Tuning a nanobody against a thiamine-binding protein domain

Target sequence: MVLLEFSMSPLGKSESVGKYVARSLDIVDKSGVAYRLNPMGTVLEGEWHDVMAVVEQCYARMKKDCNRISCSIKIDYRKGHSGRLSSKVQSVERRLKRSVRT

Starting nanobody: QVQLQESGGGLVQPGGSLRLSCAASGTFSNILLMGWYRQAPGKERELVASIISTGRAKYAESVEGRFTISRDNVKNTLYLQMNSLKPEDTAMYYCRDFVSDSWGQGTQVTVSS

Folding the sequences together gives this model.
Amino acid sequence: MVLLEFSMSPLGKSESVGKYVARSLDIVDKSGVAYRLNPMGTVLEGEWHDVMAVVEQCYARMKKDCNRISCSIKIDYRKGHSGRLSSKVQSVERRLKRSVRT
Amino acid sequence: QVQLQESGGGLVQPGGSLRLSCAASGTFSNILLMGWYRQAPGKERELVASIISTGRAKYAESVEGRFTISRDNVKNTLYLQMNSLKPEDTAMYYCRDFVSDSWGQGTQVTVSS
């Protein structure tokens, strides 16, 4: 299991890229891969092949009508760990002794 | 372009089973996310199940536990095994490829007592 955070957007489009991001989020949601949205991107948790297939799907769809694409990917692997979408937040909350918004 | 052809629909009694197939053909490609939708008369088309190329699937709550989506990436074929069918499952069933945004013409499933 890995955490993969990615941000994918077209370059050279109008000020709003919202429709392109929304199409990517629809793909992420329908993939069945565990995910969490944040303001700067999307975090996936799954097996390497699953998370990479989701990113590839988002790219393949965006490439059909976008001439230039910027994508950042960050991967965090920790042997023997899963359920980390929530446990990272819970670890911070224990240290702070309060809830945080995510 | 990707061409999609559904088959396997028909008339079945409640509690029965059907298996739908969707053959994908054309000049593409990595068909990564595919899904089955259904549309009953007078209703909007709704997602039933979806699957990525690795085999991970997602189901609508109304069909979970009864339907199984699967795919054969070598044959570019998508399947929907439908068990424990109910009259509420009566609809036209459509296959979709999310990359090309292509739809098949549909196959009718009718569940009646």

The target was a thiamine-binding protein domain-containing protein, possibly just one domain of it. The site covered a helical stretch from Asp26 to Ser31, the loop residues Gly32 and Val33, and a helical face from His49 to Lys64. All structures and binding effects here are computational predictions, and none was measured in a laboratory.

A script chose the mutations, always building on the running best. All were in the nanobody, which is numbered sequentially rather than by an antibody scheme.

Swapping in L32F+S53F left the nanobody a much weaker predicted binder. In CDR1, Leu32 had rested against the target's Glu56 and Gln57, while Ser53 in CDR2 only grazed the target's Ala53. The mutant had no reliable binding pose. The rings may have been too bulky, but this pair could not show which mattered.

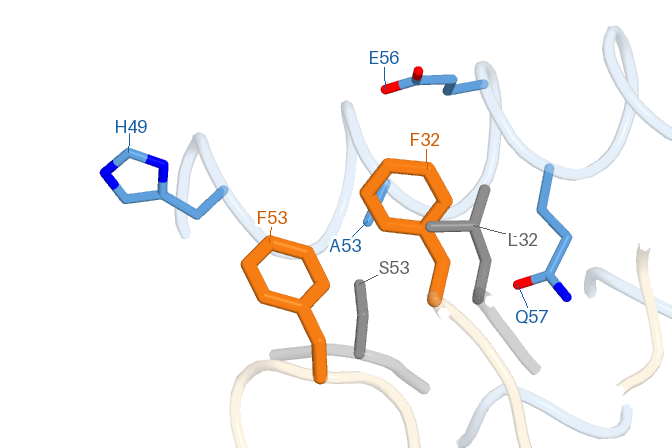
L32F+S53F near the target's His49, Ala53, Glu56 and Gln57, with old side chains in gray, new ones in orange and target residues in blue. Only one of the repeated predictions is pictured each time, with dashes for its possible hydrogen bonds; a bond that most other predictions lack is treated as absent in the text.

L33V was a predicted regression from the running best. Leu33, in CDR1, had lain against the target's Ile27, Lys30 and Gln57, with a backbone hydrogen bond to Gln57. Valine kept only the packing on Gln57, and the nanobody's Ile52 also lost touch with the target's Asp50. The shorter side chain probably could not span the two helices.

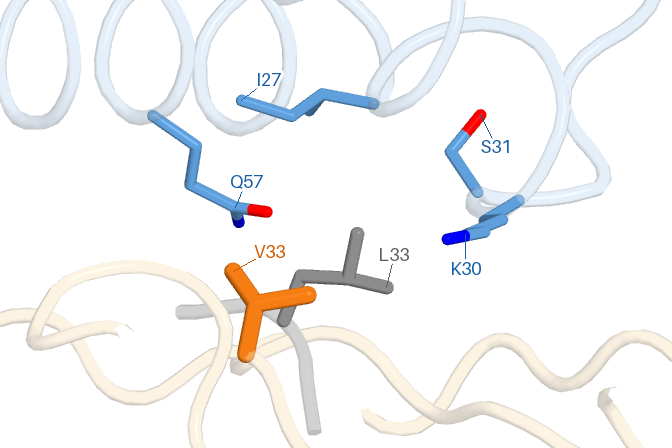
L33V with the target's Ile27, Lys30, Ser31 and Gln57.

The model suggested that L32F alone hindered recognition of the target. Leucine's fit against the target's Glu56 and Gln57 again gave way to an uncertain pose, so a rigid ring seemed a poor match here even without a change at position 53.

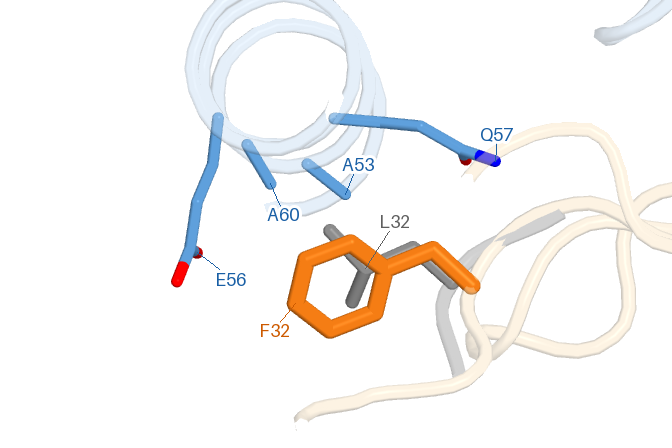
L32F with the target's Ala53, Glu56, Gln57 and Ala60.

S29A+V99T made a much stronger predicted binder and became the running best. Position 29 in CDR1 had no lasting target contact before or after. In CDR3, Thr99 kept valine's packing on the target's Ala60 and added a hydrogen bond to Gln57, although the nanobody's Ser50 stopped packing against the target's Lys30. Threonine offers a hydroxyl on a valine-like shape, which plausibly helped, but neither mutation was tested alone.

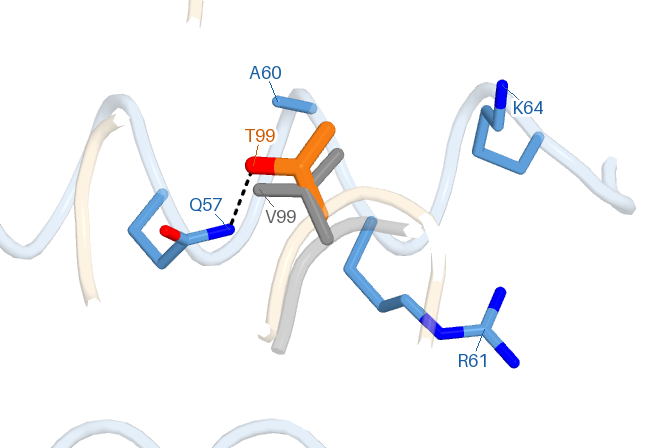
V99T with the target's Gln57, Ala60, Arg61 and Lys64.

L32I+T99R was a step back in predicted binding. Ile32 kept the contacts with the target's Glu56 and Gln57, reached Ala53 and made a backbone hydrogen bond to Gln57. Arg99 gave up threonine's hydrogen bond and packing, merely brushing the target's Gln57, Arg61 and Lys64. A positive charge beside those last two looked the likelier culprit.

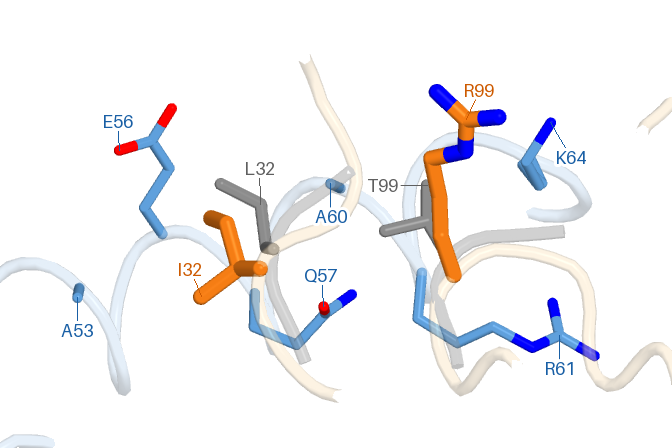
L32I+T99R with the target's Ala53, Glu56, Gln57, Ala60, Arg61 and Lys64.

Modelling indicated that L33F+S50E badly hindered recognition. The pair replaced the leucine between the helices and the small CDR2 serine that hydrogen-bonded to the backbone of the target's Lys30. No convincing pose emerged. Both replacements were larger, and either could have crowded this spot.

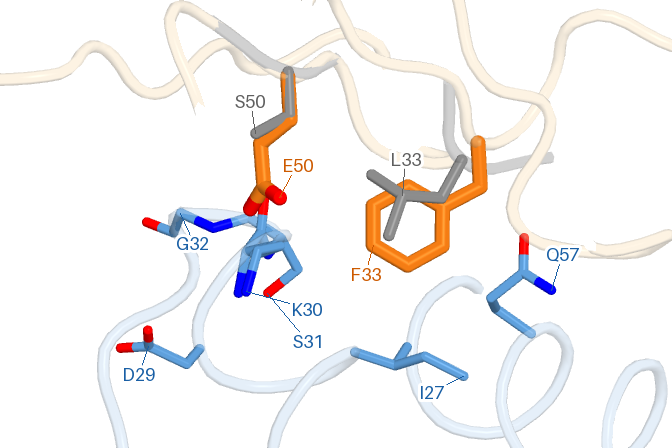
L33F+S50E laid onto the earlier design's pose, with the target's Ile27, Asp29, Lys30, Ser31, Gly32 and Gln57.

With I52H+K58H, both in CDR2, the nanobody was expected to bind far more weakly. Ile52 had sat against the target's Ser31 and Asp50. Lys58 had formed a salt bridge with Asp29, hydrogen-bonded to its backbone and leaned on Lys30 and Gly32. The mutant found no dependable pose. Histidine is more polar than isoleucine and, unlike lysine, mostly uncharged, so either swap could have hurt.

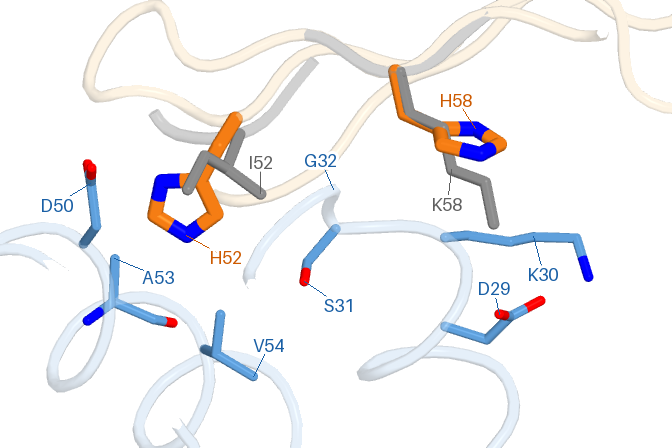
I52H+K58H laid onto the earlier design's pose, with the target's Asp29, Lys30, Ser31, Gly32, Asp50, Ala53 and Val54.

L32H+K58R fell short of the running best in the predictions. His32 made a backbone hydrogen bond to the target's Gln57 but lost leucine's packing on Glu56 and Gln57. Arg58 preserved lysine's contacts, including the salt bridge to the target's Asp29. That pointed toward position 32, without clearing the arginine.

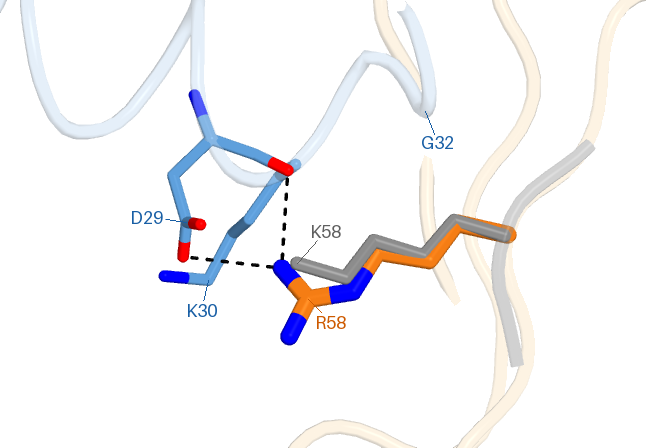
K58R with the target's Asp29, Lys30 and Gly32.

The model suggested that L33Y severely impaired recognition. Leucine's contacts with the target's Ile27, Lys30 and Gln57 were replaced by no trustworthy pose at all. Tyrosine's ring and hydroxyl were probably hard to accommodate between the helices.

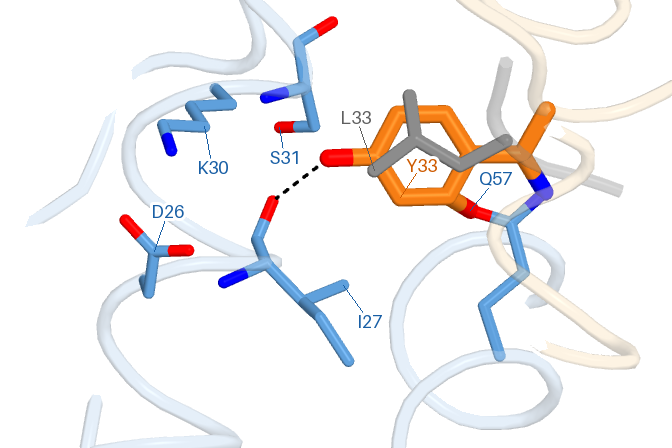
L33Y with the target's Asp26, Ile27, Lys30, Ser31 and Gln57.

Swapping in L33F alone left a far weaker predicted binder. It too failed to settle into a clear pose, so tyrosine's hydroxyl was unlikely to be the whole problem. With valine also worse, leucine's size and shape seemed the best match for the space by the target's Ile27 and Lys30.

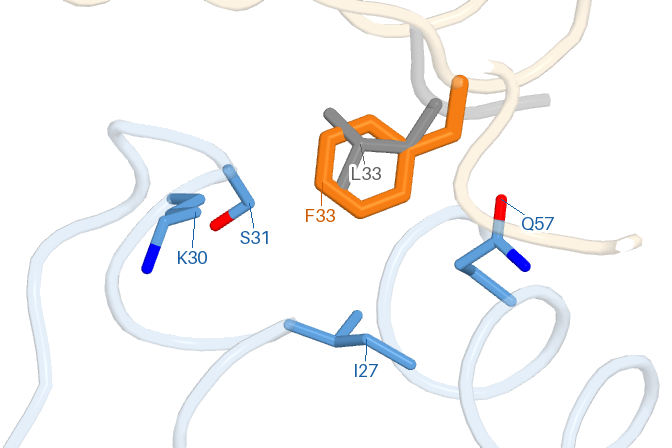
L33F laid onto the earlier design's pose, with the target's Ile27, Lys30, Ser31 and Gln57.

F98L, in CDR3, was a large predicted regression. Leucine still lay against the target's Lys30, as phenylalanine had, but the nanobody's Arg96 now sat close to that lysine, pairing like charges. An aromatic face can favorably meet both a lysine's carbon chain and its charge, which leucine cannot fully imitate. The contacts alone hardly explained so large a drop.

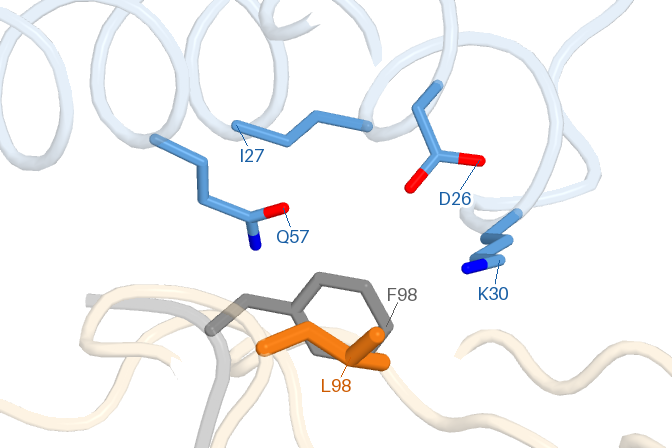
F98L with the target's Asp26, Ile27, Lys30 and Gln57.

According to the model, I52L enhanced recognition, and it became the running best. Isoleucine had touched the target's Ser31 and Asp50, whereas leucine settled on the hydrophobic Val54. Elsewhere, the nanobody's Leu33 gained the target's Ser31, and its Phe98 gained Gln57. Moving the side chain's branch point outward apparently found a greasier partner and let the neighbors seat more closely.

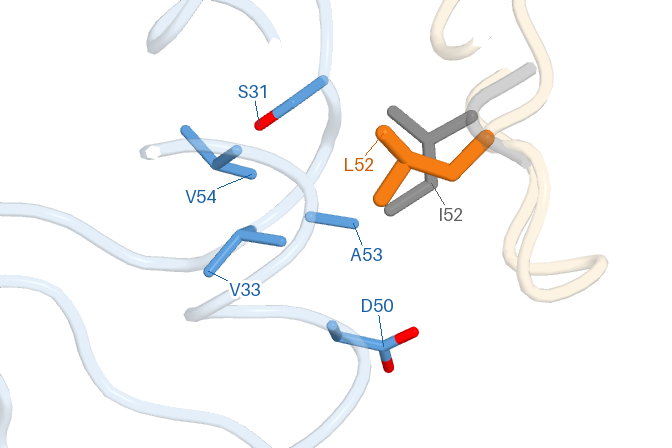
I52L with the target's Ser31, Val33, Asp50, Ala53 and Val54.

L33F+T99E gave a weaker predicted binder. This time Phe33 did fit against the target's Ile27, Lys30, Ser31 and Gln57, so a ring was not strictly excluded, but the backbone hydrogen bond to Gln57 disappeared. Glu99 kept the contact with Ala60 and traded threonine's hydrogen bond to Gln57 for a salt bridge with Lys64. The nanobody's Phe98 also lost Gln57, and its Asp101 lost a salt bridge with the target's Arg61. Those losses seemed to outweigh the new charge pair.

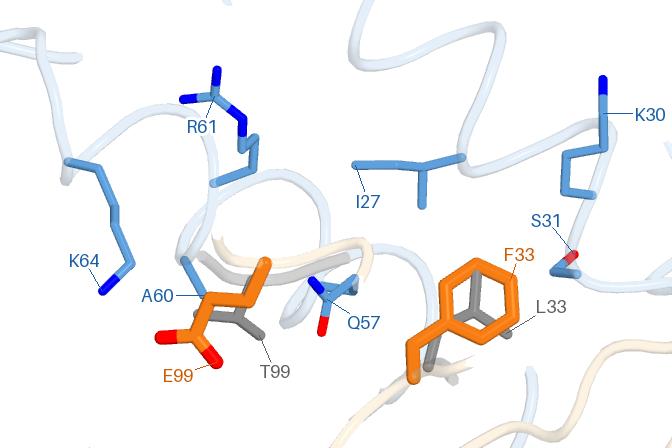
L33F+T99E with the target's Ile27, Lys30, Ser31, Gln57, Ala60, Arg61 and Lys64.

L32I+S100D was a predicted improvement and was carried forward. Ile32 again added the target's Ala53 to its contacts with Glu56 and Gln57. In CDR3, Ser100 had only skimmed the target's Lys64, while aspartate formed a salt bridge with it, leaving Thr99 in place. Either mutation may have contributed, and the result strengthened the suspicion that T99R had hurt the earlier Ile32 mutant.

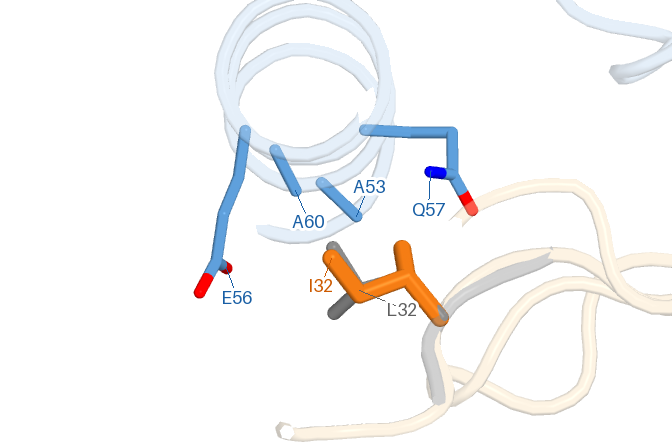
L32I with the target's Ala53, Glu56, Gln57 and Ala60.

The model suggested that R96L+F98L greatly hindered recognition. Leu96 lost arginine's salt bridge with the target's Asp26, and Leu98 kept Lys30 but lost Gln57. Further along CDR3, Thr99, Asp100 and Asp101 let go of the target's Ala60, Lys64 and Arg61, respectively. New contacts from the nanobody's Tyr37 to the target's Lys30, and from its Arg56 to Val33, did not compensate. Removing Arg96 did not rescue F98L, so charge repulsion was probably not the whole story, and the ring may have helped seat the loop.

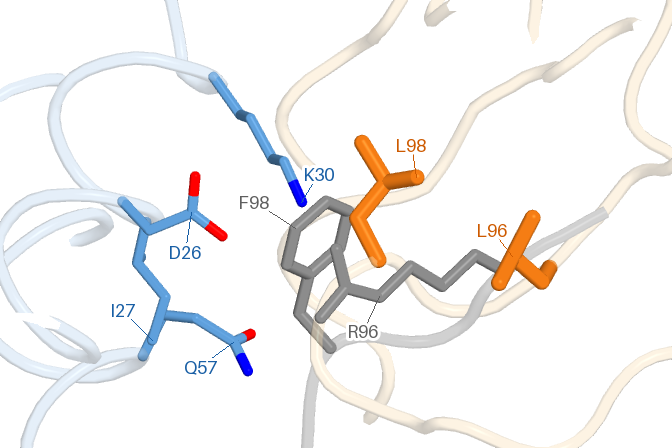
R96L+F98L with the target's Asp26, Ile27, Lys30 and Gln57.

Swapping in I32M+L52K left a much weaker predicted binder with no well-defined pose. Ile32 had covered the target's Ala53, Glu56 and Gln57, and Leu52 had by then been resting on both Ser31 and Val54. Burying a charge beside Val54 would be costly, though methionine's extra length and flexibility may also have mattered.

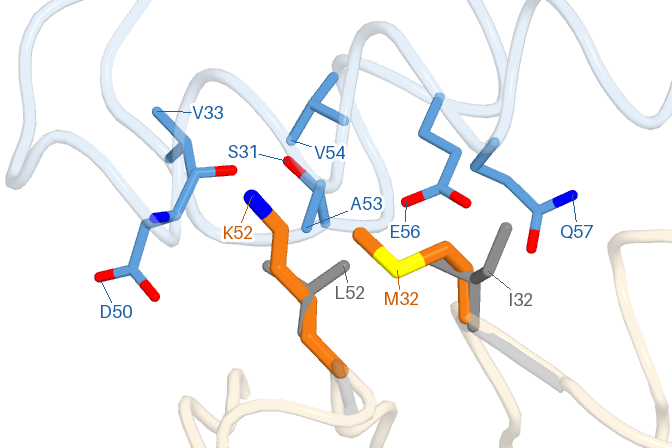
I32M+L52K laid onto the earlier design's pose, with the target's Ser31, Val33, Asp50, Ala53, Val54, Glu56 and Gln57.

The best design overall carried S29A+L32I+I52L+V99T+S100D. It was predicted to bind far better than the starting nanobody, with a confidently modelled interface.

Final nanobody: QVQLQESGGGLVQPGGSLRLSCAASGTFANIILMGWYRQAPGKERELVASILSTGRAKYAESVEGRFTISRDNVKNTLYLQMNSLKPEDTAMYYCRDFTDDSWGQGTQVTVSS

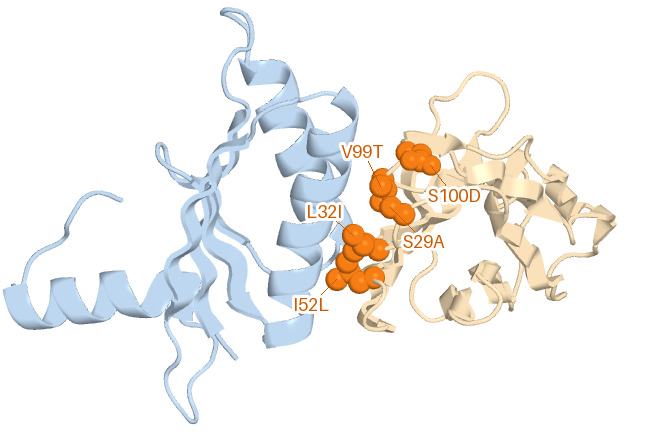
The final complex, with the target in pale blue, the nanobody in pale orange and side chains that differ from the start as orange spheres.

Against this target, the predictions favored a core of medium-sized, branched hydrophobic side chains. The nanobody's Leu33 spanned the target's Ile27, Lys30, Ser31 and Gln57, its Leu52 met Val54, and its Ile32 lay along Ala53, Glu56 and Gln57. They also favored the aromatic Phe98 against the target's Lys30 and Gln57, with the small, polar Thr99 hydrogen-bonding to Gln57.

Around that core, the favored design matched charges: the nanobody's Arg96, Lys58 and Arg56 paired with the target's Asp26, Asp29 and Asp50, and its Asp100 and Asp101 faced Lys64 and Arg61. Its Ser50 and Thr54 added hydrogen bonds to the target's Lys30 backbone and Asp50, though none of these polar contacts was tested alone.

The predictions argued against rings at nanobody positions 32 and 33, shortening Leu33 and trading Phe98 for leucine. Less certainly, since these came only in pairs, they discouraged histidine or lysine at 52, histidine at 58, bulk at 50 or 53, and long charged side chains at 99.